Reading a nanobody interface with a Streptomyces STAS domain

The target, a STAS domain-containing protein from Streptomyces: MGTRIALSPGGRAATLTVDSDIDDRARPGIESAAARLPFTVRYLTLDLARVDFVDSSLLHVLRTVDLSVSGRGGLLRVRGLRPQPSRLLTLAADLWPEARWQAYAATAGSN

The starting binder, a nanobody: QVQLQESGGGLVQSGGSLRLSCAASRNISIFSSVGWYRQAPGNQRELVASIRMSGRANYVDSVKGRFTISRDIAENTVYLQMNSLNPEDTAVYYCKGDLSLFDDKRNYWGKGTQVTVSS

Here is the predicted structure of the unmutated complex.
């Protein structure tokens, strides 16, 4: 299980790459990695291109990371949704239409 | 709007086996856990077994070693394999999905499937 961090030159952007299923075992590591990003990071990409399976832990991760980034005036986007994670986000958007779930799914598909 | 549907119940002789299925209409991994409950006539509904989507299972003592809960994420289904059945296992078995996201908690129940164990 791994979460990797890559910073842009200047440190204003970062990519968090997840290379494991996202479940209750993976969640703390992902959230911890996001929490340790330099305060200068304003643009964060969560790269899920290598993630085949997620459960509701993805929703918790997205909420926690989004609150952290947006609290410093930054933006979070998701990249590389595979079919199962995409279906989970679509269901979440149906269940919570006022939350950002649909926005994450739409943005990831365009990447 | 996720629906759960149980199947696999029926009449079986003491010592026999049954496999119950709980099929979800949408992505079952939205639930934090899925469980099987049972209710015999005149009793309160009680937990039998539960499973988290990571595969972590929990059982009540009366069924340990005899029942196995499992899940198939691709098929949106949770199973309860029941072996060494005895008449005390006779009940309506219900599937329950627990959706817990932040401060929003929702419980989804199936309609139940009858299991009858004859002596």
């Amino acid at each position: 299980m791994g979460t990797r961090i890559a910073l842009s030159p200047g440190g204003r952007a970062a990519t968090l790459t997840v290379d494991s299923d996202i479940d209750d075992r993976a969640r703390p590591g992902i959230e911890s990695a996001a929490a340790r990003l330099p305060f200068t990071v304003r643009y964060l990409t969560l790269d899920l291109a290598r993630v085949d399976f997620v459960d509701s832990s993805l929703l918790h991760v997205l909420r926690t990371v989004d609150l952290s980034v947006s609290g410093r005036g930054g933006l979070l986007r998701v990249r590389g949704l595979r079919p199962q994670p995409s279906r989970l986000l679509t269901l979440a958007a149906d269940l919570w239409p006022e939350a950002r779930w649909q926005a994450y799914a739409a943005t990831a598909g365009s990447n | 709007q996720v629906q759960l549907q149980e199947s696999g119940g029926g009449l079986v002789q003491s010592g026999g086996s049954l496999r119950l299925s709980c099929a979800a209409s949408r992505n079952i991994s939205i639930f934090s856990s899925v469980g099987w409950y049972r209710q015999a006539p005149g009793n309160q509904r009680e937990l039998v077994a539960s499973i988290r989507m990571s595969g972590r299972a929990n059982y009540v003592d009366s069924v340990k070693g005899r029942f196995t809960i499992s899940r198939d994420i691709a098929e949106n289904t949770v199973y309860l394999q029941m072996n060494s059945l005895n008449p005390e296992d006779t009940a309506v078995y219900y599937c329950k999905g627990d959706l817990s996201l932040f401060d929003d908690k929702r419980n989804y129940w199936g309609k139940g499937t009858q299991v009858t164990v004859s002596s």

The target site combines a helical, largely hydrophobic surface (Leu59, Leu88, Leu91 and Leu95, with the adjoining Trp96) and loops carrying Asp23, Asp24, Phe53 and Asp55. The binder's CDR1 and CDR3 loops mainly face the helices, while CDR2 faces the acidic loops. Numbering is sequential along each chain, not by an antibody scheme.

None of these binders has been made or assayed, so all structures and binding outcomes are computed predictions. Each variant is compared with the parent sequence, the best design up to that point. Substitutions are always in the binder.

1. Q: The binder's Ser29 touches target Phe53 and Asp55 and hydrogen-bonds to Val54, Ser56 and Gln84; its Met53 lies against target Asp55. What is the verdict on S29L with M53F? A: Neutral, by prediction, so the parent stays. Leu29 gives up the bonds to Val54 and Gln84, and the new phenylalanine still meets Asp55. Small gains elsewhere, including binder Ile30 reaching target Ala92 and Trp96, may offset the losses.

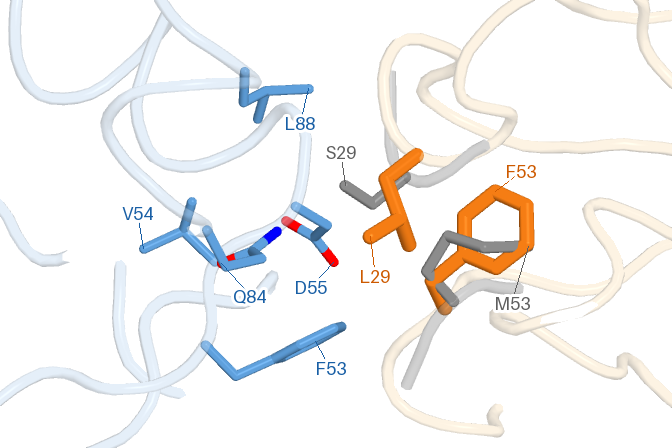
S29L and M53F near target Phe53, Val54, Asp55 and Gln84, with old side chains gray, new ones orange and target residues blue. Dashes in these pictures mark polar contacts in a single prediction; only those that persist from model to model count as bonds in the text.

2. Q: Binder Asn27 rests on target Leu88, while binder Arg56 has no lasting contact. Which binds more strongly, the parent or N27Q with R56S? A: The variant is predicted to be stronger and becomes the parent sequence. Gln27 lies against target Arg87 and hydrogen-bonds to its backbone, though binder Val2 leaves target Leu91 and binder Ser29 loses its bond to Val54. Glutamine's extra reach plausibly helps. Ser56 makes no steady contact, but its share cannot be separated.

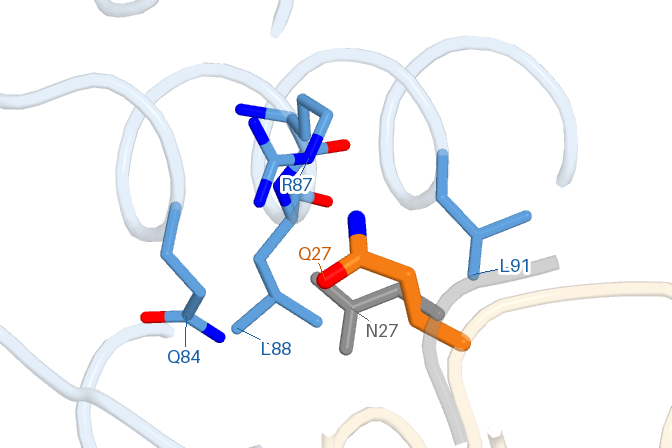
N27Q beside target Gln84, Arg87, Leu88 and Leu91.

3. Q: Binder Arg26 touches target Leu91 and forms a salt bridge with Asp94; binder Phe102 contacts target His60 and Arg63. Would R26V with F102A make a stronger or weaker binder? A: Stronger, in the prediction, and both substitutions are carried forward. Val26 keeps only Leu91, and Ala102 only Arg63. Lost contacts do not explain a gain; perhaps the smaller side chains let the loops settle more easily.

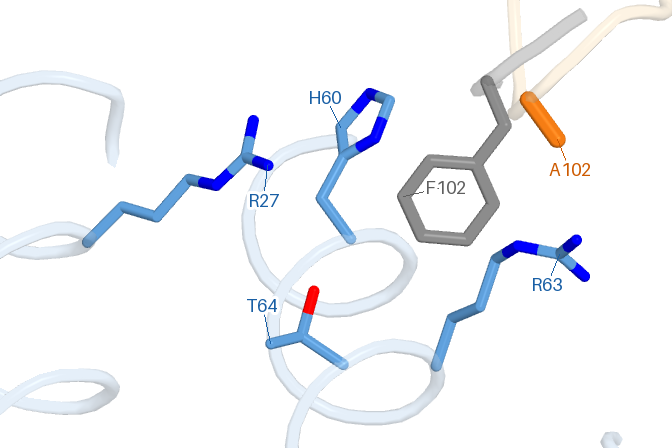
F102A beside target His60, Arg63 and Thr64.

4. Q: Binder Ile30 sits among target Leu88, Leu91 and Leu95, and binder Met53 against target Asp55. How should we judge I30T with M53G? A: Strongly detrimental, as computed. No reliable bound arrangement emerges, so there are no new contacts to read. Threonine would bring a hydroxyl to a hydrophobic patch, and glycine removes a side chain altogether; either could be costly.

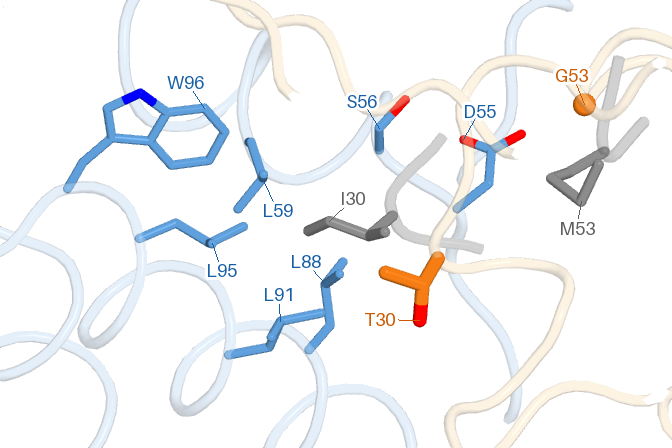
I30T and M53G, with target Asp55, Leu88, Leu91 and Leu95.

5. Q: Binder Ile30 contacts those same leucines, and binder Leu101 meets target Leu59, His60, Trp96 and Trp101. How does I30L with L101M rank against the parent? A: The parent is predicted to bind far more strongly. Both new residues keep their partners, and Met101 adds target Arg63, but binder Gln27 loses hold of Arg87. That hardly accounts for so large a drop, which suggests that side-chain shape matters as well as hydrophobicity.

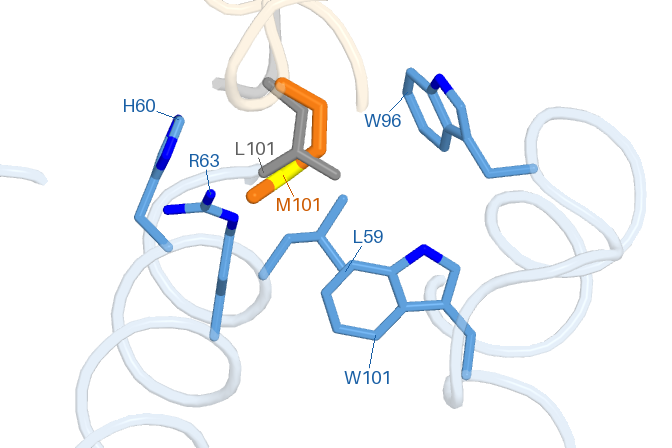
L101M among target Leu59, His60, Arg63, Trp96 and Trp101.

6. Q: Binder Ser29 touches target Phe53 and Asp55 and bonds to Ser56 and Gln84; binder Ser100 only grazes target His60. Would S29M with S100A strengthen or weaken binding? A: Weaken it greatly, the prediction says. Ala100 gains a backbone hydrogen bond to His60. Met29 picks up Val54 but loses Gln84 and Phe53, and binder Ile73 also leaves Phe53. Since variant 1 tolerates losing the Gln84 bond, disturbed packing around Phe53, or Ala100 itself, is a likelier cause.

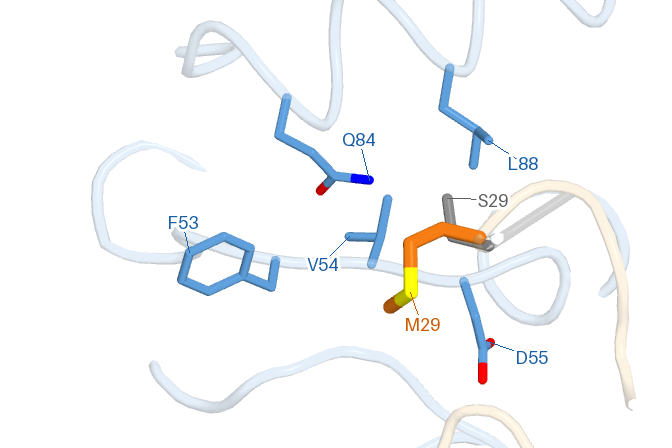
S29M near target Phe53, Val54, Asp55 and Gln84.

7. Q: Binder Ser54 touches target Asp23 and hydrogen-bonds to Asp24, while binder Ser100 skims His60. Your verdict on S54L with S100A? A: Predicted to be highly detrimental. Leu54 contacts target Asp23, Phe53 and Val54 but cannot bond to Asp24, and binder Met53 comes off Asp55. Ala100 again bonds to His60 through its backbone. Leucine probably suits this acidic loop poorly, although S100A, shared with variant 6, is also suspect.

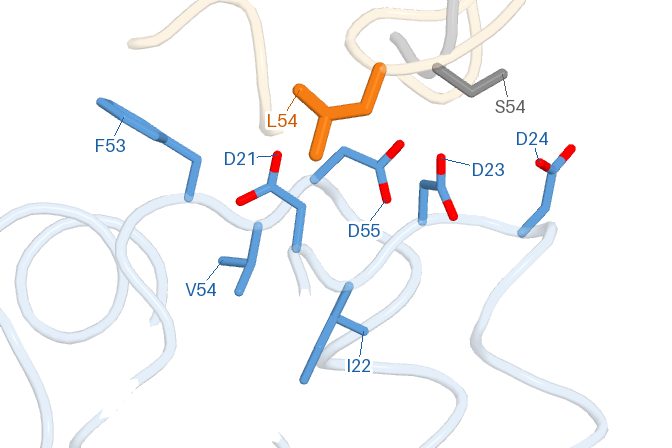
S54L beside target Asp23, Asp24, Phe53 and Val54.

8. Q: Binder Leu99 brushes target Leu95 and Trp96, and binder Arg106 hydrogen-bonds to the Leu95 backbone. Which is stronger, the parent or L99M with R106I? A: The parent, by prediction. Met99 presses on Leu95 and Trp96, and Ile106 on Trp96, but the hydrogen bond is gone and binder Leu101 loses Trp96. The new hydrophobic contacts may merely displace a better one.

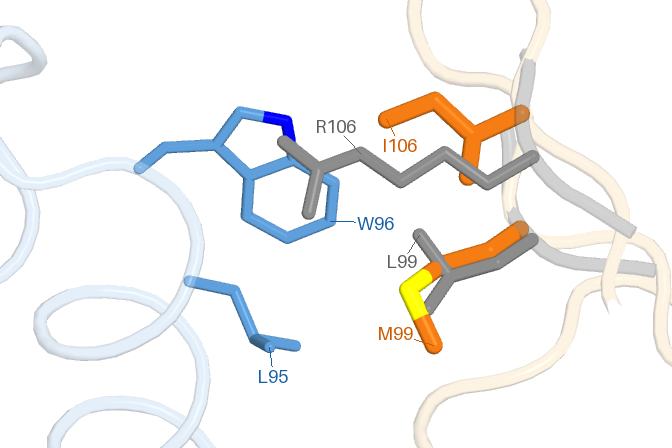
L99M and R106I beside target Leu95 and Trp96.

9. Q: Binder Arg52 forms a salt bridge with target Asp24, and binder Arg106 bonds to the backbone of Leu95. Is R52K with R106F a stronger or weaker binder? A: Weaker, as modelled. Lys52 preserves the salt bridge, while Phe106 trades the hydrogen bond for contact with target Trp96. As in variant 8, a hydrophobic side chain seems a poor replacement for that donor, though lysine may also contribute.

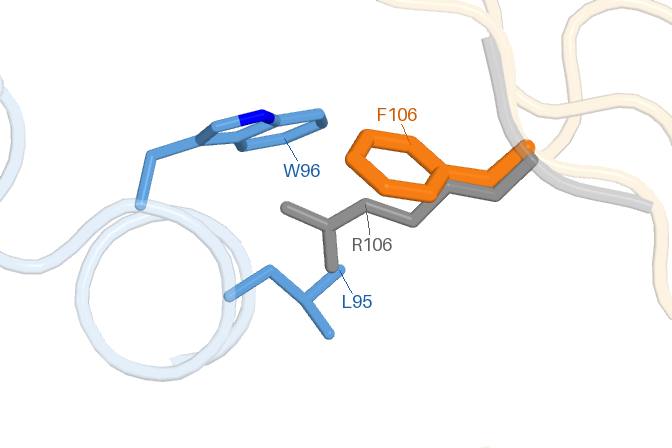
R106F next to target Leu95 and Trp96.

10. Q: Binder Arg52 pairs with target Asp24, and binder Asp104 hydrogen-bonds to target Trp96. What is the verdict on R52L with D104P? A: Detrimental, in the prediction. Leu52 touches Asp24 without balancing its charge, and Pro104 has no stable contact. Binder Gln27 and Ala102 also lose target Arg87 and Arg63, respectively. Removing polar links from two loops probably loosens the whole fit.

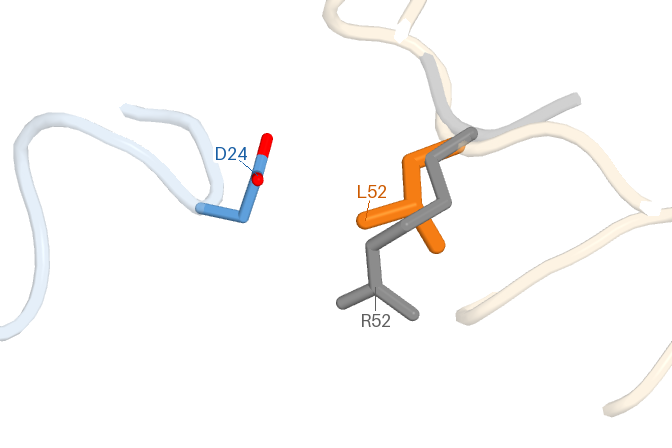
R52L facing target Asp24.

11. Q: Binder Leu101 lies against target Leu59, His60, Trp96 and Trp101, and binder Asp104 bonds to Trp96. Rank L101W with D104E against the parent. A: The parent is expected to bind more strongly. The new tryptophan adds target Arg63 and Ala99, but Glu104 touches Trp96 without a hydrogen bond, and binder Ile30 loses Leu95. The larger side chains may push the binder out of position.

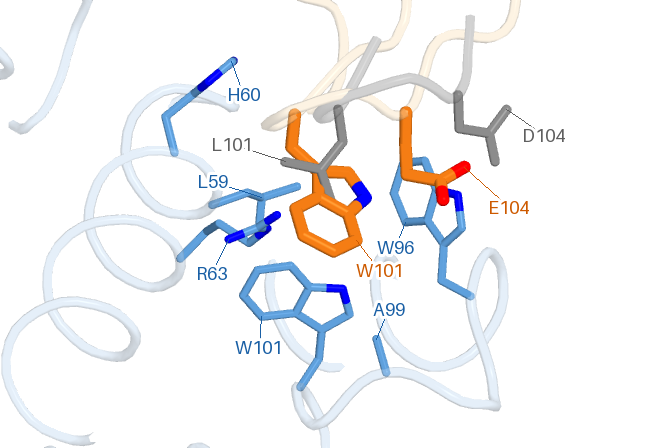
L101W and D104E with target Leu59, His60, Arg63, Trp96, Ala99 and Trp101.

12. Q: Binder Leu99 lightly touches target Leu95 and Trp96, and binder Asp104 accepts a hydrogen bond from Trp96. Would L99F with D104G be stronger or weaker? A: Weaker, by computation. Phe99 reaches target Ser56, Leu59 and Trp96, while Gly104 holds no contact. Binder Ile30 shifts from Leu95 toward Ala92 and Trp96, and binder Leu101 loses Trp96. The ring may crowd its neighbours just as the Asp104 bond disappears.

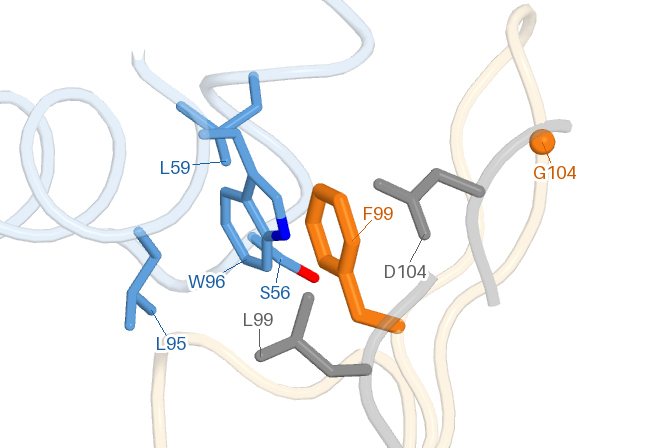
L99F and D104G near target Ser56, Leu59, Leu95 and Trp96.

13. Q: Binder Ile30 nestles against target Leu88, Leu91 and Leu95, and binder Asp104 bonds to Trp96. What do we make of I30T with D104E? A: It is predicted to be severely detrimental, with no trustworthy model of the complex. Variant 11 carries D104E and still docks, whereas both variants with Thr30 do not. This points to, without proving, a need for a hydrophobic side chain at position 30.

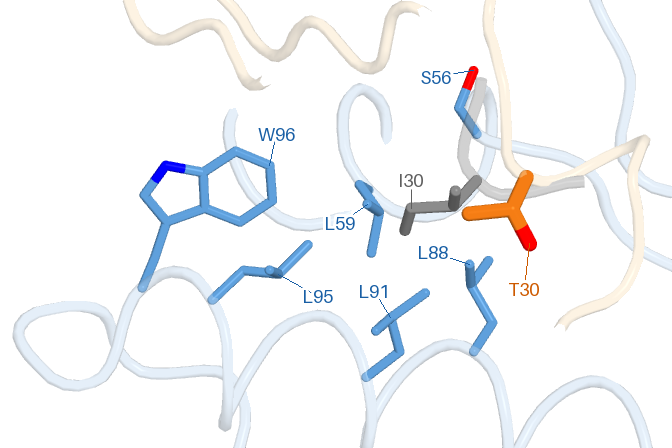
I30T with target Leu88, Leu91, Leu95 and Trp96.

14. Q: Binder Ser54 contacts target Asp23 and bonds to Asp24; binder Ala102 touches target Arg63. Which binds better, the parent or S54D with A102Y? A: The prediction favors the parent. Asp54 leaves both aspartates and only grazes target Arg25, as charge repulsion would suggest. Tyr102 finds no partner beyond Arg63, so its bulk seems to add little.

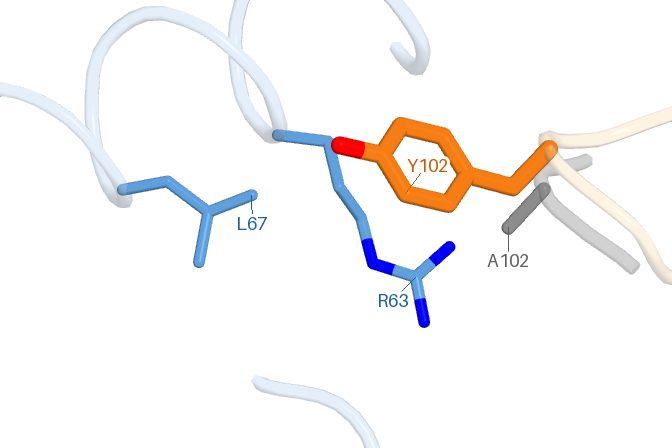
A102Y beside target Arg63 and Leu67.

15. Q: Binder Ser32 is in faint contact with target Ser56, and binder Ser54 engages Asp23 and Asp24. Would you call S32A with S54Y stronger or weaker? A: Much weaker, as predicted. Ala32 remains marginal. Tyr54 spreads over target Asp23, Phe53 and Asp55 but loses the Asp24 bond. Position 54 is the likelier cause, though Ser32 could help shape its own loop.

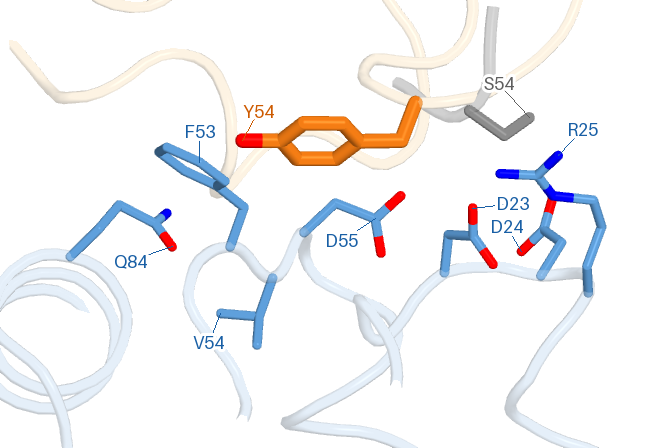
S54Y near target Asp23, Asp24, Phe53 and Asp55.

16. Q: Binder Ser54 hydrogen-bonds to target Asp24, and binder Arg106 to the Leu95 backbone. What is the verdict on S54T with R106N? A: Strongly detrimental, by prediction. Thr54 bonds to target Asp23 instead and touches Asp21 and Phe53, while Asn106 makes no lasting contact. Binder Ser29 and Met53 lose Asp55, and Ile30 loses Leu95, despite a few gains elsewhere. Staying polar is apparently not enough; length and hydroxyl placement probably matter too.

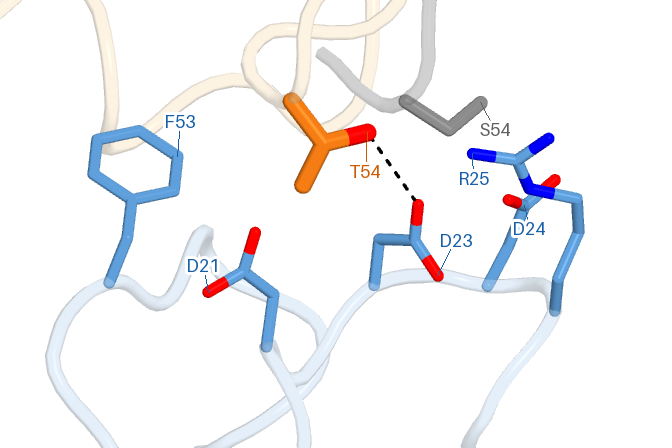
S54T among target Asp21, Asp23, Asp24 and Phe53.

The best design overall is variant 3, which carries R26V, N27Q, R56S and F102A: QVQLQESGGGLVQSGGSLRLSCAASVQISIFSSVGWYRQAPGNQRELVASIRMSGSANYVDSVKGRFTISRDIAENTVYLQMNSLNPEDTAVYYCKGDLSLADDKRNYWGKGTQVTVSS

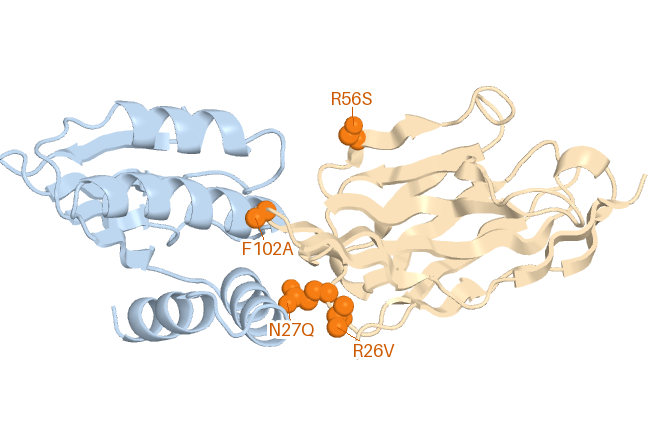
The final complex, with the target pale blue, the binder pale orange and side chains that differ from the start as orange spheres.

It is predicted to bind more strongly than the starting nanobody, with a confidently modelled interface in which binder Gln27 also hydrogen-bonds to target Gln84.

What does this target want from a binder? Substitutions come in pairs, so each preference is an inference. The predictions favor hydrophobic side chains of the right shape against the helices: binder Ile30 on target Leu88, Leu91 and Leu95, and binder Leu101 on Leu59, His60 and the two tryptophans. Around these, they favor well-placed polar groups, with binder Gln27 reaching target Arg87, Arg52 and Ser54 holding Asp24, Asp104 bonding to Trp96, and Arg106 to the Leu95 backbone. Binder Ser29 and Ile73 cover target Phe53, and compact side chains suffice at binder positions 26 and 102.

The predictions discourage a polar residue at position 30, any tested replacement for Ser54, extra bulk at 99 or 101, and exchanging the hydrogen bonds at 104 and 106 for hydrophobic contact. Here, touching more of the target does not by itself improve predicted binding.